Design review of a nanobody against a Rhizobiaceae DUF2314 protein

The target is a DUF2314 domain-containing protein from Rhizobiaceae.

Target sequence: MRFAIDILDEAGNNRIYIGVPLGIAEGKLRVQLKDGEAKFDVHRITDWFQIDQAQPQGRGKLIA

Starting nanobody, numbered sequentially rather than by an antibody scheme: EVQLVESGGGLVQPGGSLRLSCAASGFFFGYGAMSWVRQAPGKGLEWVATIIQRVGYIDYVDSVKGRFTISRDNAKKSLYLQMNSLRAEDTAVYYCAAYLFRGFLGGGDGDYRGQGTLVTVSS

Structure prediction before any mutation:
């Protein structure tokens, strides 16, 4: 189950990451990327959607 | 207004090839995630392939890997699906779909799907 995750970095640039969400803890989303695991501050996630489904869900549904 | 218009469907024999096109308008074409989805007669929607140009991402459903190629032409604002080695089970209405990331310049908000183009693979 792969997602595209749009992150707003501290410089104000949007960065898109592709990976599998592993969970949320301590205000961070853990994601398995192609080259390893990453953690993203939840408040910097501006958008995401599931790539491999026929009808993508609405924005932000994995993060409350 | 976002519009997606598919074309290129038709009747083809097993083993044959078709190239589907999707003309896009009403958004900044380079920023969206673009997909092909299909619906076989009497079945639900099935994801086929996705391209996200900004990060160089392409992936396919396992049943079409090695046979189908998704691509895009930013100058023509068009998405393509080259379908080779077609099989009867590829018979479906094929839809072009777009997901526009929130906040990107000139884009909309949400996901969009065209009207579809019919591909029939039959002897």
């Amino acid at each position: 189950m792969r997602f595209a995750i749009d992150i707003l970095d501290e410089a104000g640039n949007n960065r898109i990451y592709i990976g599998v969400p592993l969970g949320i803890a301590e205000g961070k989303l853990r994601v398995q990327l192609k080259d390893g695991e990453a953690k993203f501050d939840v408040h910097r996630i501006t958008d995401w959607f599931q790539i491999d489904q026929a009808q993508p869900q609405g924005r932000g549904k994995l993060i409350a | 207004e976002v519009q997606l218009v598919e074309s290129g469907g038709g009747l083809v024999q097993p083993g044959g090839s078709l190239r589907l096109s999707c003309a896009a308008s009403g958004f900044f074409f380079g920023y969206g995630a673009m997909s092909w989805v299909r619906q076989a007669p009497g079945k639900g929607l099935e994801w086929v392939a996705t391209i996200i140009q900004r990060v160089g991402y392409i992936d396919y459903v396992d049943s079409v890997k090695g046979r189908f190629t998704i691509s895009r032409d930013n100058a023509k604002k068009s998405l393509y699906l080259q379908m080779n080695s077609l099989r009867a089970e590829d018979t479906a209405v094929y839809y072009c779909a777009a997901y526009l990331f929130r906040g990107f310049l000139g884009g909309g908000d949400g996901d969009y799907r065209g009207q579809g183009t019919l591909v029939t693979v039959s002897s």

All structures and mutation effects here are computed predictions, not measurements.

Round 1. Ile52Asp and Asp59Leu change CDR2 of the starting binder, the first baseline. Ile52 grazes target Ala4, Ile18, Phe49 and Ile51, while Asp59 forms a salt bridge with target Arg2. The short version for this pair: likely worse binding, so both are dropped. No reliable pose emerges. Placing a charge beside hydrophobic residues and removing a salt bridge could each be responsible.

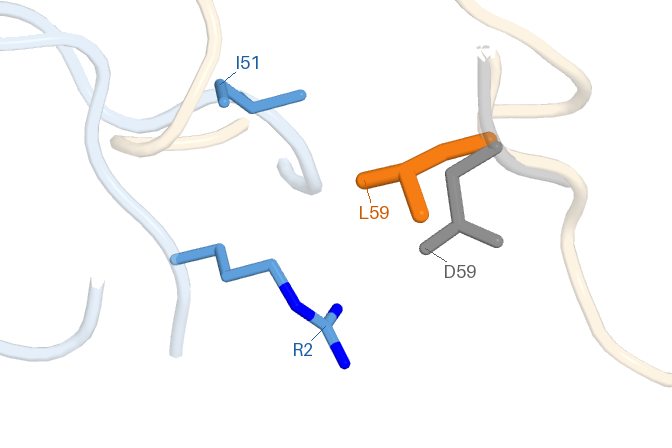
Asp59Leu overlaid on the earlier pose, with the old side chain gray, the new one orange, and target Arg2 and Ile51 blue. Dashes in these pictures mark polar contacts in a single prediction; the text counts only contacts that most of the models share.

Round 2. Tyr57Leu in CDR2 joins Tyr99Asn and Gly110Thr in CDR3. Tyr57 rests on target Ile18 and Ile51. Tyr99 hydrogen-bonds to target Asp47 and touches Phe49 and Arg59, the last of which Gly110 also brushes. For these mutations, predicted binding is lower, and the baseline stays. The variant cannot be placed with confidence, though losing two aromatic contact surfaces is a plausible cost.

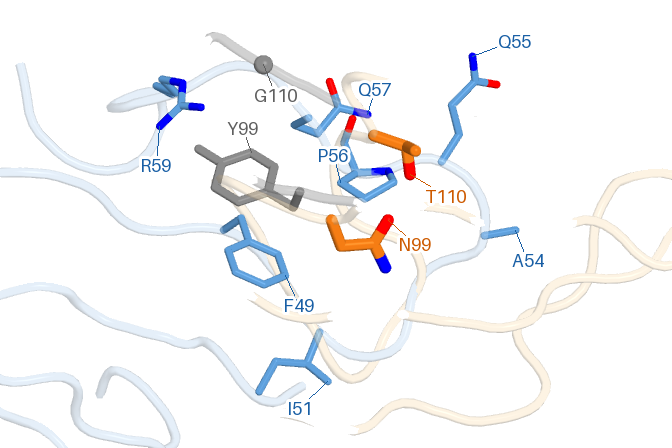
Tyr99Asn and Gly110Thr overlaid on the earlier pose, near target Phe49, Gln57 and Arg59.

Round 3. Tyr57Leu returns with Asp109Asn and Gly110Ala. Tyr57 covers target Ile18 and Ile51, while the two CDR3 residues only skim target Arg59. On evaluation, this binder is predicted to bind more weakly than the baseline and is set aside. Its pose is uncertain. Sharing Tyr57Leu with round 2 suggests that the ring matters, but neither round isolates it.

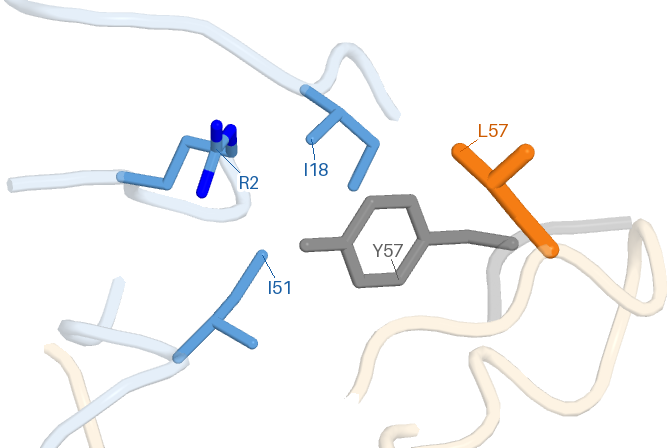
Tyr57Leu overlaid on the earlier pose, with target Arg2, Ile18 and Ile51.

Round 4. Arg54Lys replaces a CDR2 arginine that hydrogen-bonds to the backbone of target Asn14 and leans on Ile16. The short version for Arg54Lys: likely better binding, and it enters the baseline. Lysine makes only light contact with those residues. Elsewhere, binder Tyr99 and Asp111 gain contacts with target Gln57, while binder Trp47 loses target Gln53. The benefit may come from how CDR3 settles, since the local contacts do not explain it.

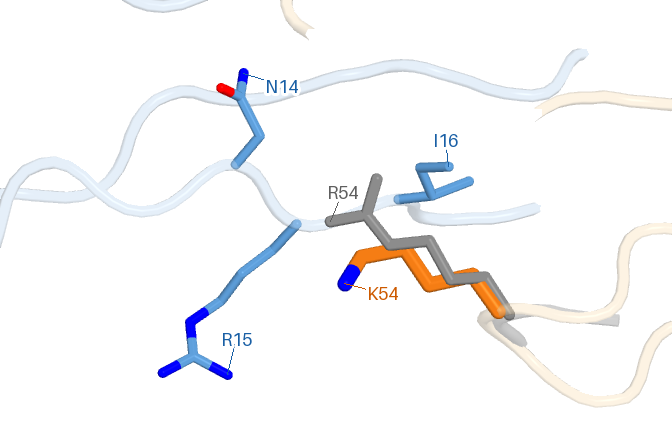
Arg54Lys beside target Asn14, Arg15 and Ile16.

Round 5. Arg102Gln and Tyr112Gln alter CDR3. Arg102 touches target Asp47 and bonds to it through its own backbone, but also lies against the like-charged target Arg59. Tyr112 contacts target Lys61 and Ile63. For this pair, modelled binding is lower, and neither is kept. With no dependable pose, one can only infer that lost packing or lost attraction to target Asp47 outweighs any relief of repulsion.

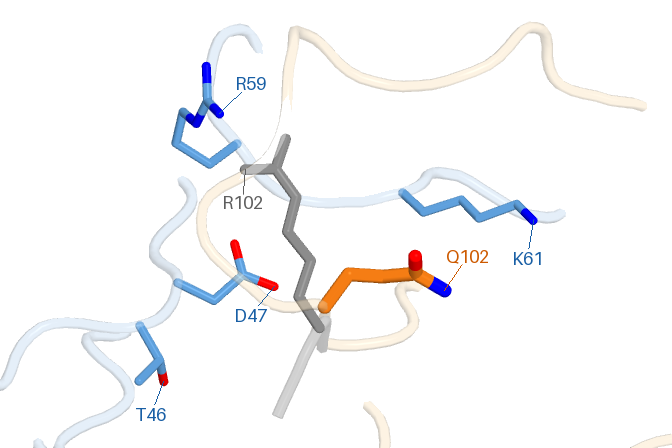
Arg102Gln with target Thr46, Asp47, Arg59 and Lys61.

Round 6. Asp111Val replaces a CDR3 aspartate that sits against target Pro56 and hydrogen-bonds to the backbone of Gln57. Once evaluated, this binder is expected to bind far more weakly than the baseline, which stands. No convincing pose is found. Valine's side chain cannot hydrogen-bond, so the loop, in its present sequence, may depend on that polar link.

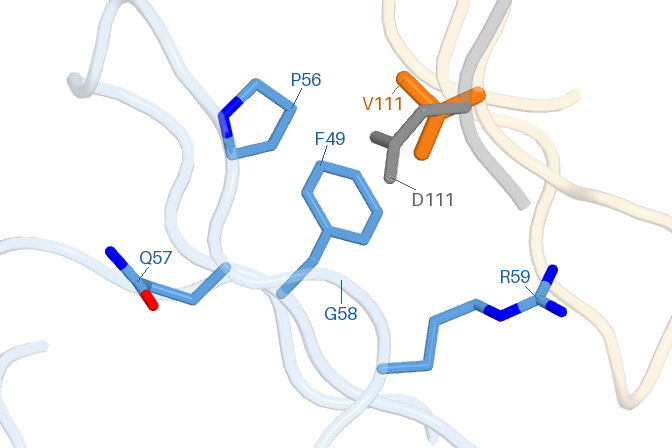
Asp111Val near target Pro56, Gln57 and Gly58.

Round 7. Ala33Ile, Ile52Arg and Gly110Ala span all three CDRs. Ala33 meets target Phe49, Ile52 meets target Ile51, and Gly110 grazes target Arg59 and Gly60. The short version for the trio: likely much worse binding, so all are discarded. The new contacts are uncertain. Isoleucine may crowd target Phe49, and arginine, like aspartate in round 1, brings charge to a hydrophobic patch.

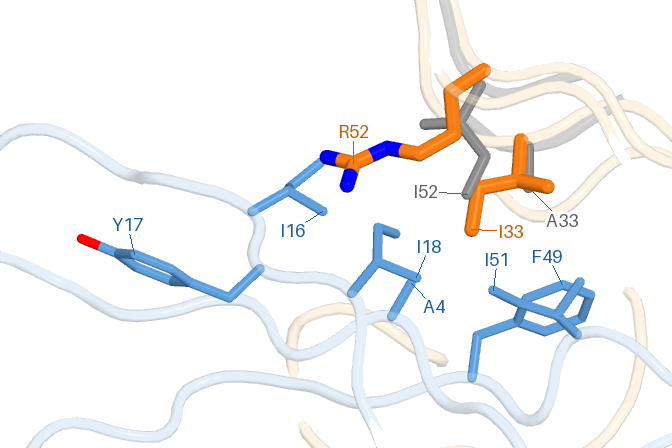
Ile52Arg and Ala33Ile overlaid on the earlier pose, near target Ile18, Phe49 and Ile51.

Round 8. Ile52Val, Tyr99Arg, Gly103Arg and Asp111Val come together. Ile52 touches target Ile51. Tyr99 lies on target Phe49 and hydrogen-bonds to Asp47, Gln57, Arg59 and the Trp48 backbone. Gly103 skims target Asp6 and Asn14, and Asp111 holds target Pro56 and Gln57. For this set, predicted binding is higher, and all four join the baseline. In a shifted pose, Val52 meets target Ile18, and Arg103 contacts target Asn14 and forms a salt bridge with Asp6. Val111 stays on target Pro56. Arg99 keeps target Phe49 and bonds to the Gln57 backbone, despite the nearby positive charge of target Arg59. Arg99 may thus take over the bond Asp111 supplied, which would explain why valine is tolerated here but not in round 6. No single mutation can be credited.

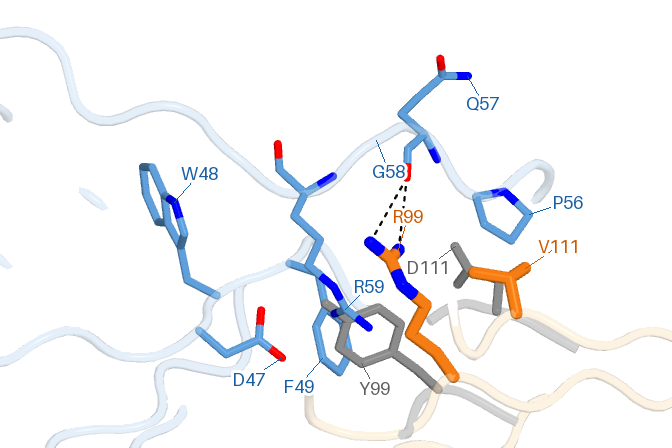
Tyr99Arg and Asp111Val with target Asp47, Phe49, Pro56, Gln57 and Arg59.

Round 9. Lys54Ile replaces a lysine resting on target Ile16. On evaluation, this binder is predicted to bind about as strongly as the baseline, so lysine stays. Isoleucine keeps the same contact, while the salt bridge to target Asp47 passes from binder Arg102 to Arg99. A positive charge at position 54 appears dispensable.

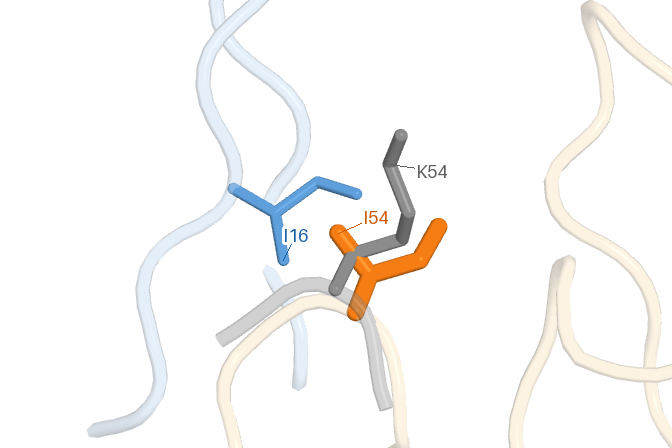
Lys54Ile beside target Ile16.

Round 10. Gly56Asp in CDR2 and Gly110Ser in CDR3 replace glycines with no consistent target contact. The short version for these two: likely better binding, and both carry forward. Asp56 makes no lasting contact, but Ser110 forms a backbone-to-backbone hydrogen bond with target Arg59. Binder Arg99 gains a salt bridge to target Asp47, binder Gln3 and Val111 reach target Ile63 and Gly58 respectively, and binder Leu100 loses a bond to target Arg59. Binder Arg99 and Arg102 no longer crowd that arginine's charge, so better charge pairing may contribute.

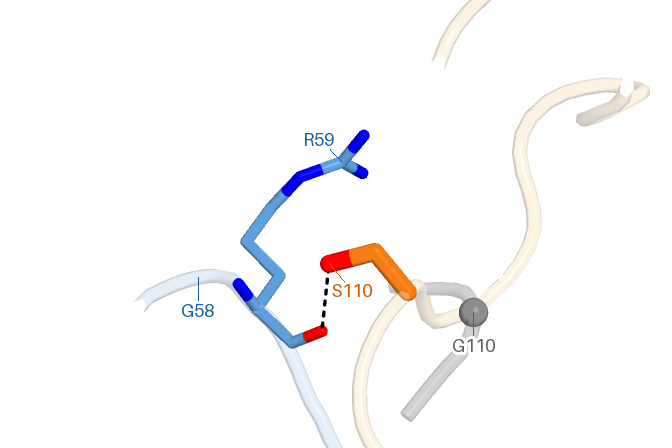
Gly110Ser with target Gly58 and Arg59.

Round 11. Phe101Leu and Ser110Val both lie in CDR3. Phe101 spans target Ala4, Asp6, Ile16 and Phe49, and Ser110 bonds to the backbone of target Arg59. For this pair, computed binding is far lower, and the baseline holds. The pose moves, leaving Leu101 on target Asp47 and Phe49 and Val110 on target Leu62 and Ile63. Binder Asp109 approaches the like-charged target Asp47. Leucine probably cannot cover the strands as a flat ring does, although valine may also displace the loop.

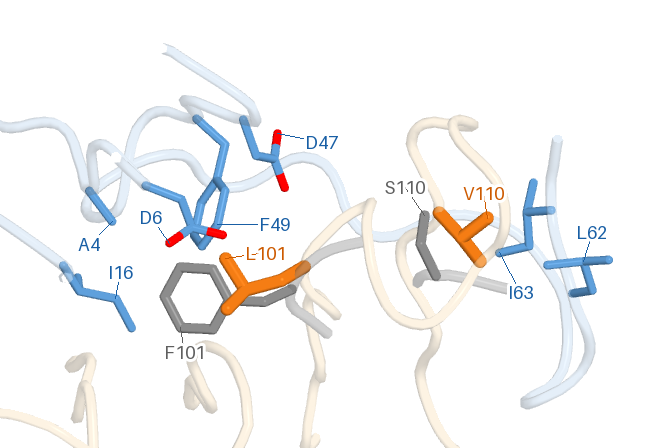
Phe101Leu and Ser110Val with target Ala4, Ile16, Phe49, Leu62 and Ile63.

Round 12. Phe28Tyr and Tyr31Gly in CDR1 accompany Leu105Gly in CDR3. None of the old residues touches the target consistently. Once evaluated, this binder is expected to bind more strongly than the baseline and replaces it. The new residues also lack stable contacts. Binder Val111 gains target Gly60, binder Tyr112 replaces Gln3 against target Ile63, and binder Ser110 loses its backbone-to-backbone bond. These contacts do not clearly explain the gain, which may reflect altered loop shape.

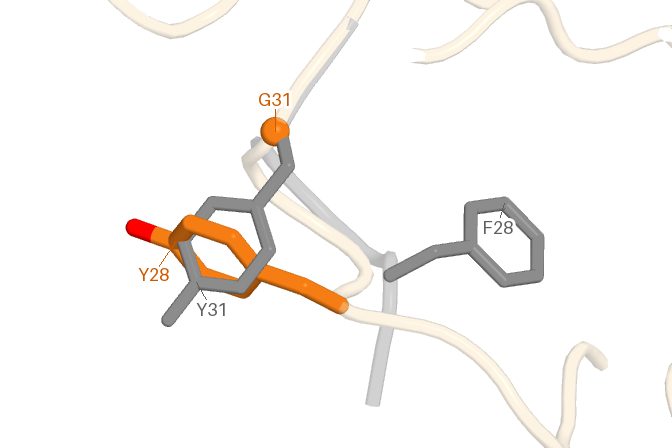
Phe28Tyr and Tyr31Gly, with no target residue near enough to draw.

Round 13. Ala33Val, Thr50Met and Phe101Tyr each enlarge a side chain. Ala33 touches target Phe49, Thr50 contacts target Ile51 and bonds to its backbone, and Phe101 covers target Ala4, Asp6, Ile16, Asp47 and Phe49. The short version for this set: likely much worse binding, so none is retained. Val33 and Met50 keep their packing partners in a shifted pose, but Tyr101 retains only target Ile16 and Phe49. The bonds from binder positions 47 and 50 to the target Ile51 backbone disappear. This region seems too snug for the combined bulk.

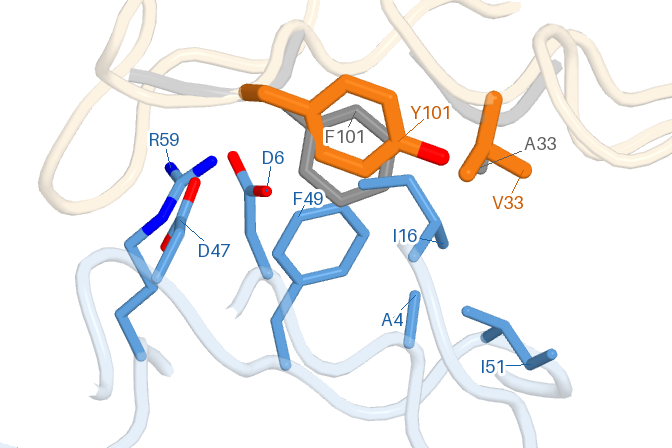
Phe101Tyr and Ala33Val with target Ala4, Asp6, Ile16, Phe49 and Ile51.

Round 14. Val55Phe changes a CDR2 valine lying against target Ile16 and Ile18. For Val55Phe, predicted binding is far lower, and valine remains. The ring touches only target Ile16, and other contacts lapse, including the salt bridge from binder Arg99 to target Asp47. Both side chains are hydrophobic, so size or shape is the likely problem.

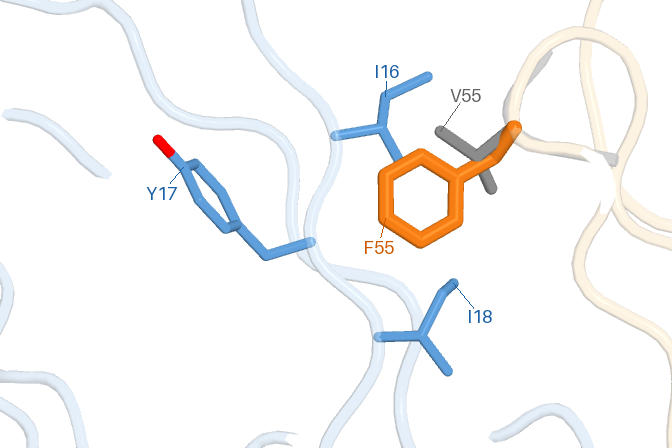
Val55Phe beside target Ile16, Tyr17 and Ile18.

Round 15. Arg99Leu and Phe101Asn alter two residues that contact target Phe49. Arg99 also pairs with target Asp47, while Phe101 also reaches target Ala4, Asp6, Ile16 and Asp47. On evaluation, this binder is predicted to bind far more weakly than the baseline and is dropped. It has no trustworthy pose. Losing both a salt bridge and a broad aromatic contact probably undermines the centre of the interface.

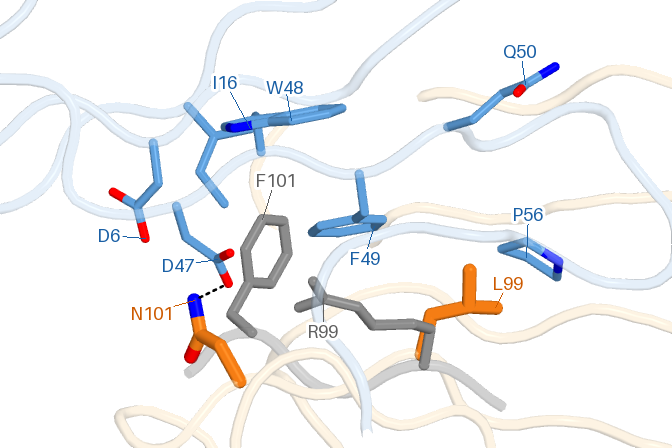
Phe101Asn and Arg99Leu near target Asp6, Ile16, Asp47 and Phe49.

Round 16. Arg102Lys replaces an arginine that engages target Asp47 through packing, a salt bridge and its own backbone. The short version for Arg102Lys: likely no real change in binding, so arginine stays. Lysine preserves the packing and backbone hydrogen bond without the salt bridge, suggesting that this bridge adds little.

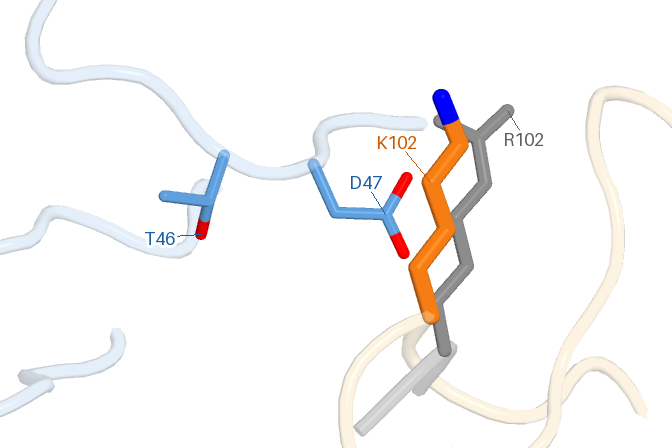
Arg102Lys with target Thr46 and Asp47.

The best design is the round 12 baseline, predicted to bind far better than the start, with a confidently modelled interface. It carries Phe28Tyr, Tyr31Gly, Ile52Val, Arg54Lys, Gly56Asp, Tyr99Arg, Gly103Arg, Leu105Gly, Gly110Ser and Asp111Val.

Final sequence: EVQLVESGGGLVQPGGSLRLSCAASGFYFGGGAMSWVRQAPGKGLEWVATIVQKVDYIDYVDSVKGRFTISRDNAKKSLYLQMNSLRAEDTAVYYCAARLFRRFGGGGDSVYRGQGTLVTVSS

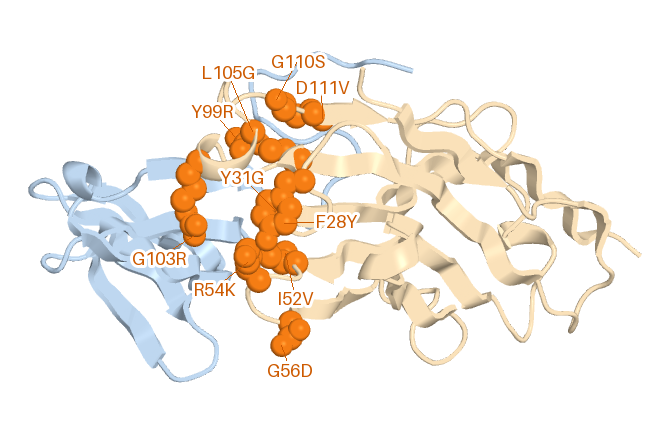
The final complex, with the target pale blue, the binder pale orange and side chains that differ from the start as orange spheres.

The predictions favor a close hydrophobic fit over target Ile16, Ile18, Phe49 and Ile51. The binder supplies it with aromatic Phe101 and Tyr57 and compact Ala33, Val52 and Val55, while its Trp47 and Thr50 hydrogen-bond to the target Ile51 backbone. Around that patch they favor complementary charges: binder Asp59 for target Arg2, binder Arg103 for target Asp6, and binder Arg99 for target Asp47. Binder position 102 accepts arginine or lysine, and position 54 lysine or isoleucine. Binder Asp109, Val111 and Tyr112 hold the target loop from Pro56 to Ile63.

The clearest things to avoid in the binder are phenylalanine at 55 and valine at 111 without accompanying changes like those of round 8. On evidence from combined mutations only, the predictions also disfavor charge at 52, extra bulk at 33 and 50, and replacing Tyr57 or Phe101.